# Reading a Mixed Surface: Fifteen Residues' Worth of Chemistry on a DUF2321 ProteinHow does a small helical protein hold a surface that is greasy in one place and charged in the next? The target here is a DUF2321 domain-containing protein from Paenibacillus, and the binder is a 94-residue minibinder. Everything said here about structure or binding comes from computation, not from measurement.

Target sequence: MYQNKKTYDIAVVCLNGHLITNTLTSAPHEATRFCSDCGERNIAKCEHCGEPIRGATRVYMEGYTYQTPSFCHSCGHEFPWLTRKLEQADRLVDLIENLTEEERSVYKSDIRELIKDTPKATVAGISIKKLLIKTPQNIKDSLKDILVNVASEAVNKMLLG

Starting binder sequence: QSPAYKKYAKLFRKQALANDFDGVFAVLEAYGKVVIKKGTPAAFEEFLDFLKAQKKWVEKNVKNPKAREEQVVLIEEFYDVFKAMLKQLRRKLQ

The target site mixes three kinds of chemistry. V59, M61 and Y64 offer a greasy strip, K5, K6, R54 and R58 bring positive charge, and E153 sits near the greasy V148 and L160. The binder meets them mostly with helix 4, helped by helix 2. Each step below makes one change to the baseline, the best design so far.

## 1. V81T

Q: V81 sits mid-helix 4 and packs against the target's T57, V59, M61 and Y64. Can threonine, similar in size but more polar, replace it?

A: The changed design is expected to be a weaker binder, so V81 stays. T81 keeps only V59 and Y64. A likely reason is that its hydroxyl finds no polar partner to repay the lost greasy contact.

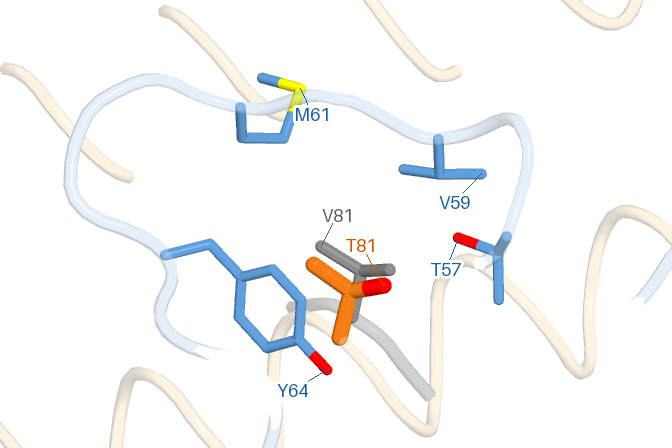
Close-up of V81T, with the old side chain gray, the new one orange and target residues T57, V59, M61 and Y64 blue. These views use one predicted model apiece and draw its polar contacts as dashes; the discussion ignores those that don't recur across predictions.

## 2. F78V

Q: F78, also on helix 4, covers the target's V59 and M61. What if this ring shrinks to valine?

A: A predicted loss, and the baseline is unchanged. V78 still reaches V59 but no longer M61. Valine is greasy too, so the shortfall is probably one of size.

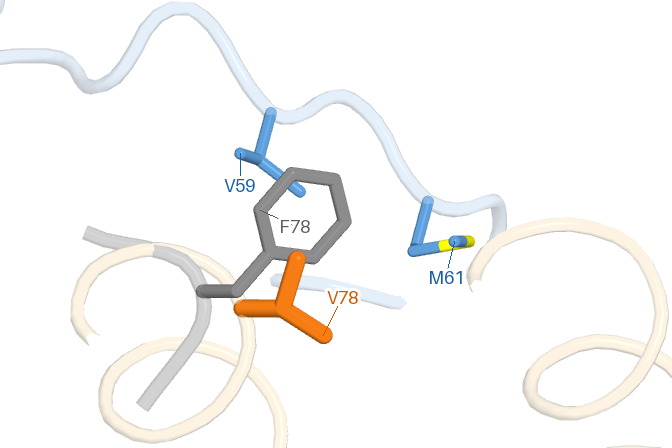
Close-up of F78V beside target residues V59 and M61.

## 3. E77Q

Q: E77 on helix 4 packs on the target's Y8 and R58, and its side chain forms both a salt bridge with R58 and a hydrogen bond to that residue's backbone. Is the negative charge needed, or will a neutral amide do?

A: Glutamine is predicted to be beneficial, and Q77 joins the baseline. Its side chain hydrogen-bonds to the backbones of K5 and R58, while its own backbone bonds to Y8. Binder residues F21 and F25 now pack on K5 as well. Perhaps the amide, which can both give and accept hydrogen bonds, suits this polar stretch better than a charge does.

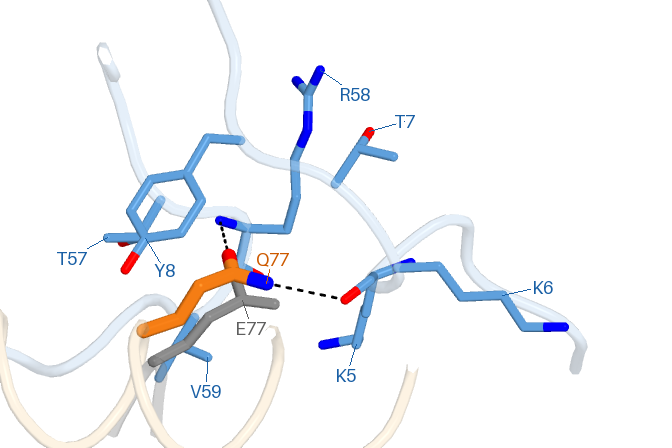
Close-up of E77Q with target residues K5, K6, T7, Y8, T57, R58 and V59.

## 4. R91N

Q: Near the end of helix 4, R91 only grazes the target's V148 and N149. Does a shorter, uncharged asparagine matter here?

A: Hardly: the change is predicted to be neutral, and R91 is kept. N91 has no lasting contact with the target. The arginine was probably contributing little to begin with.

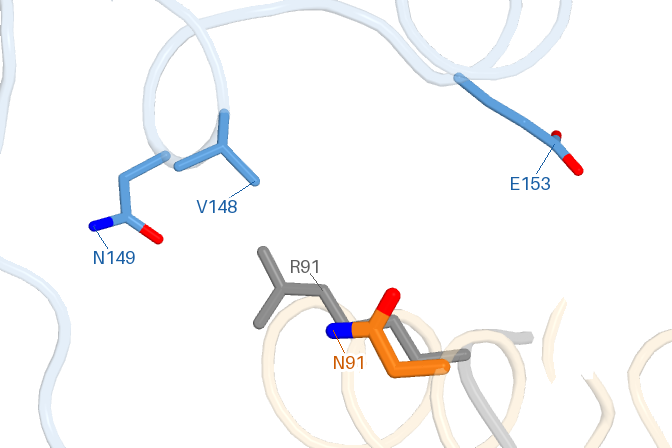
Close-up of R91N near target residues V148, N149 and E153.

## 5. E29G

Q: E29 on helix 2 lies at the rim, just brushing the target's M61. Can it be cut back to glycine?

A: This design is expected to be a weaker binder, and E29 remains. G29 brushes M61 much as before, but contacts elsewhere disappear: F21 and F25 come off K5, and Q77 loses its bond to the K5 backbone. Glycine tends to loosen helices, which may be how a rim position disturbs its neighbors.

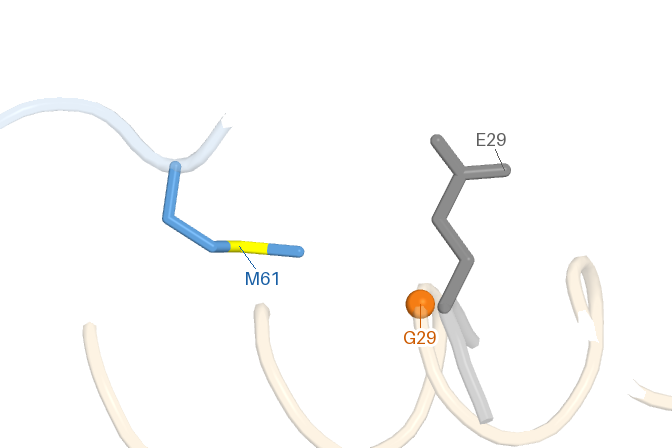
Close-up of E29G next to target residue M61.

## 6. V81E

Q: Back to V81, still packed on T57, V59, M61 and Y64 of the target. What happens if it becomes a charged glutamate?

A: A large predicted loss, so valine stays. The model no longer settles on a reliable placement for the binder, which leaves no new contacts to interpret. Burying a charge against a mostly greasy strip is the likely problem.

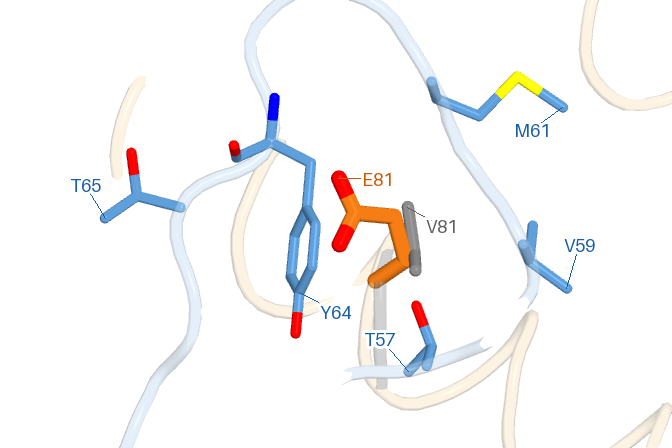
Close-up of V81E, the variant laid onto the earlier design's pose, with target residues T57, V59, M61, Y64 and T65.

## 7. D22E

Q: D22 on helix 2 has no lasting contact with the target, though lysines are nearby. Would the longer glutamate reach one?

A: It does reach, yet the change is predicted to be neutral and D22 is retained. E22 forms a salt bridge with the target's K5. One more charge pair at the edge may simply add little.

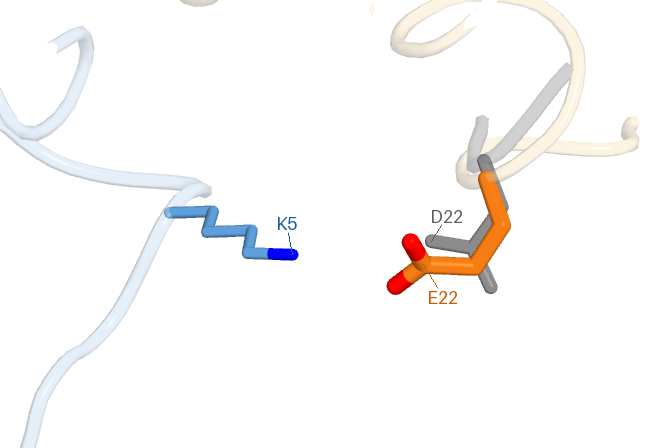
Close-up of D22E and target residue K5.

## 8. E70N

Q: At the start of helix 4, E70 packs on the target's K6 and pairs with its charge. Can asparagine stand in?

A: Predicted binding stays about level, and the baseline keeps E70. N70 still packs on K6 but gives up the salt bridge. That pairing, too, seems to carry little weight.

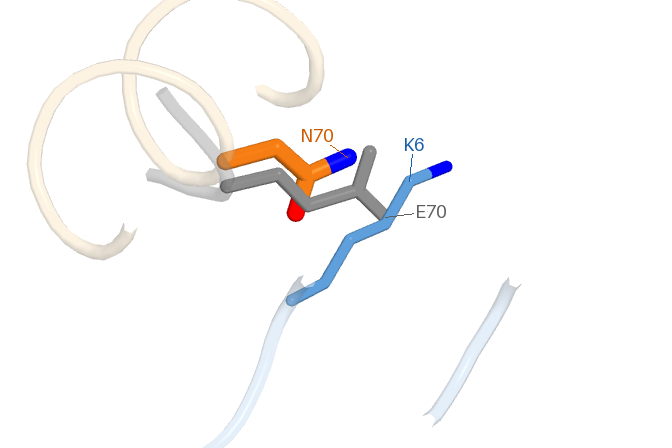
Close-up of E70N and target residue K6.

## 9. D80A

Q: D80 on helix 4 makes one contact, a hydrogen bond to the target's Y8. How much hangs on it?

A: A great deal, it seems: alanine is predicted to be strongly deleterious, and D80 stays. A80 merely grazes Y8, V73 loses its packing on Y8, and F21 and F25 lose theirs on K5. Alanine cannot replace the side chain's hydrogen bond, which probably helps hold this end of the interface.

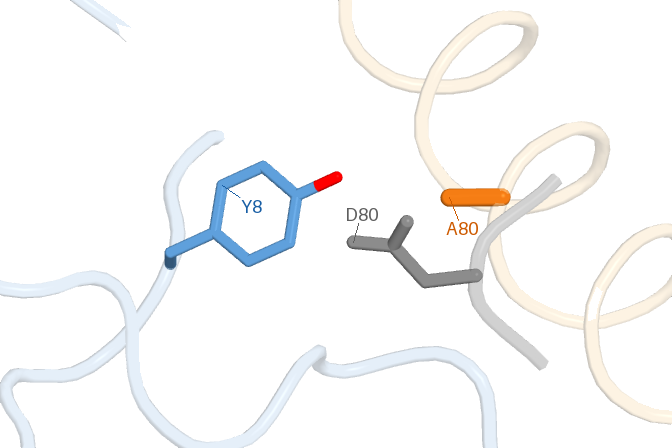
Close-up of D80A and target residue Y8.

## 10. E76I

Q: E76 on helix 4 pairs with the charge of the target's R54, and its backbone hydrogen-bonds to Y8. Would greasy isoleucine serve as well?

A: No, a predicted loss, and E76 is kept. I76 only skims Y8, and both the salt bridge and the backbone bond are gone. Isoleucine offers nothing to match the charge of R54, a plausible reason for the drop.

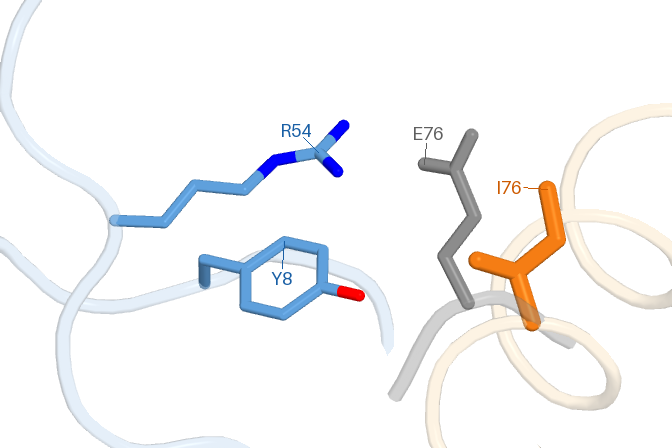
Close-up of E76I with target residues Y8 and R54.

## 11. V81T, now beside Q77

Q: V81 still packs on the target's T57, V59, M61 and Y64, but its neighborhood has changed since step 1, when residue 77 was glutamate. Does threonine fare any differently next to Q77?

A: This time it is expected to be a stronger binder, and T81 enters the baseline. It packs on V59, M61 and Y64 and hydrogen-bonds to T57. That bond, absent in step 1, may be what pays for the added polarity.

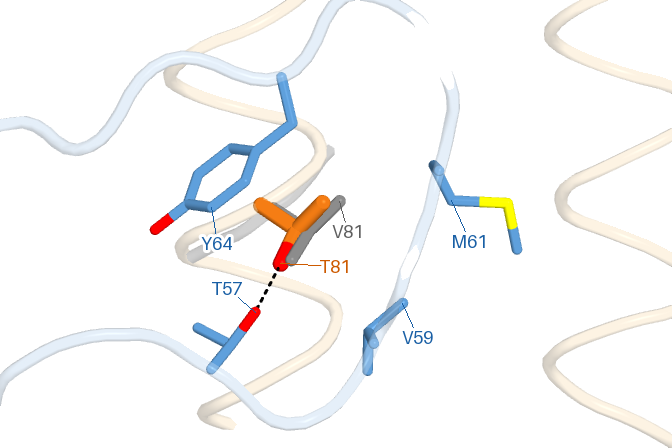
Close-up of V81T in the Q77 background, with target residues T57, V59, M61 and Y64.

## 12. V72A

Q: V72 is on helix 4 but has no lasting contact with the target. Is it free to shrink to alanine?

A: Far from it: the predicted loss is large, and V72 stays. A72 touches nothing on the target either, yet Q77 loses its side-chain bonds to the backbones of K5 and R58. Direct contacts don't explain this; the smaller side chain may weaken support within the binder itself.

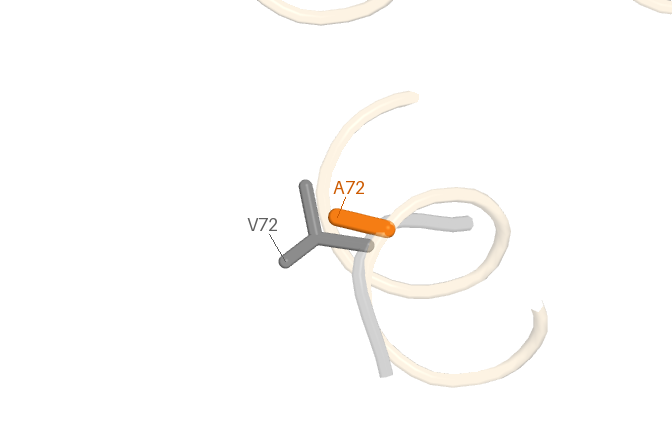
Close-up of V72A, where no target residue is close enough to be drawn.

## 13. F21L

Q: F21 on helix 2 lies against the target's K5 and K6. Will leucine, greasy but not aromatic, do the same job?

A: It is expected to be a much weaker binder, so F21 remains. L21 barely meets R58 and leaves both lysines, while F25 leaves K5 and E70 leaves K6. A flat aromatic ring probably suits lysine side chains better than leucine's branched one.

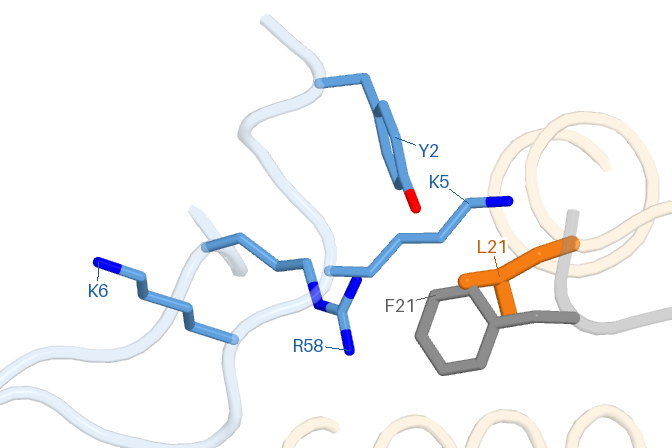
Close-up of F21L with target residues Y2, K5, K6 and R58.

## 14. R91F

Q: In the current baseline, R91 packs on the target's L160. What does a phenylalanine do at this end of helix 4?

A: The model reports a predicted gain, and F91 is carried forward. The ring packs on both V148 and L160, though K87 gives up its packing on V148. A greasy side chain is a natural match for two greasy neighbors.

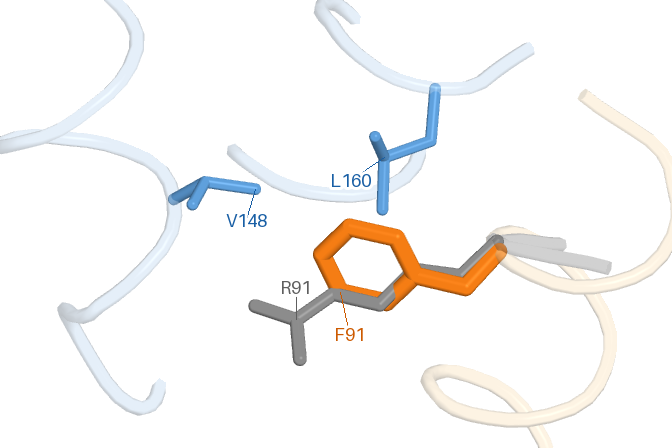
Close-up of R91F with target residues V148 and L160.

## 15. F25Y

Q: F25 on helix 2 packs on the target's K5. Does a tyrosine hydroxyl add anything?

A: Nothing that shows overall: the change is predicted to be neutral, and F25 stays. Y25 keeps K5 and gains a side-chain bond to the backbone of R58, but M85 loses its packing on Y64. The gain and the loss may offset each other.

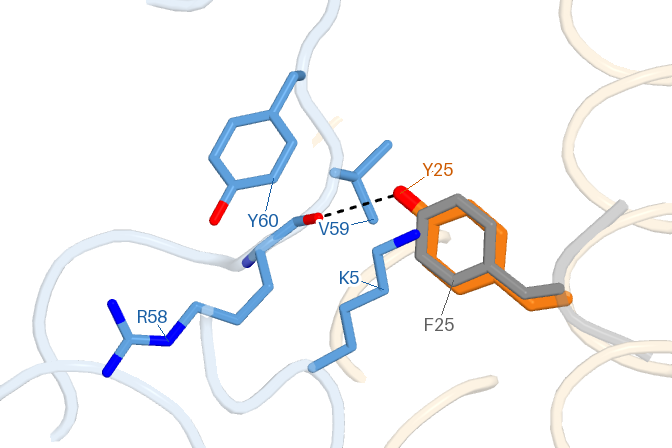
Close-up of F25Y with target residues K5, R58, V59 and Y60.

## The final design

The best design carries E77Q, V81T and R91F, and is predicted to be a far stronger binder than the starting one.

Final binder sequence: QSPAYKKYAKLFRKQALANDFDGVFAVLEAYGKVVIKKGTPAAFEEFLDFLKAQKKWVEKNVKNPKAREEQVVLIEQFYDTFKAMLKQLRFKLQ

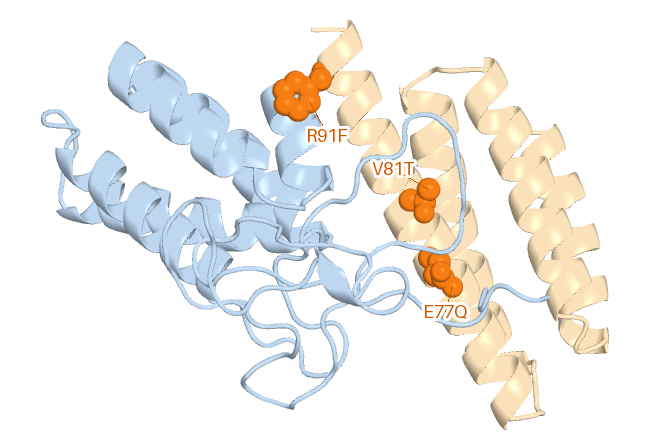
The whole final complex, with the target pale blue, the binder pale orange and the side chains that differ from the start shown as orange spheres.

## What this target wants from a binder

The predictions favor a helix 4 that changes character along its length. Around Y8, R54 and R58, it should be polar: D80 to bond with Y8, E76 to pair with R54, and a neutral glutamine at 77. Against V59 and M61, position 78 wants a bulky ring. Position 81 wants a small side chain and rejects glutamate; threonine is favored there only with Q77 in place. Near V148 and L160, an aromatic at 91 is favored, while arginine and asparagine look interchangeable.

On helix 2, F21 should stay aromatic over K5 and K6, whereas position 25 accepts phenylalanine or tyrosine. Extra charge pairs with the lysines, tested at 22 and 70, appear to matter little. Finally, avoid trimming residues just because they touch the target lightly or not at all: E29G and V72A are both predicted to cost binding, perhaps by disturbing the binder's own shape.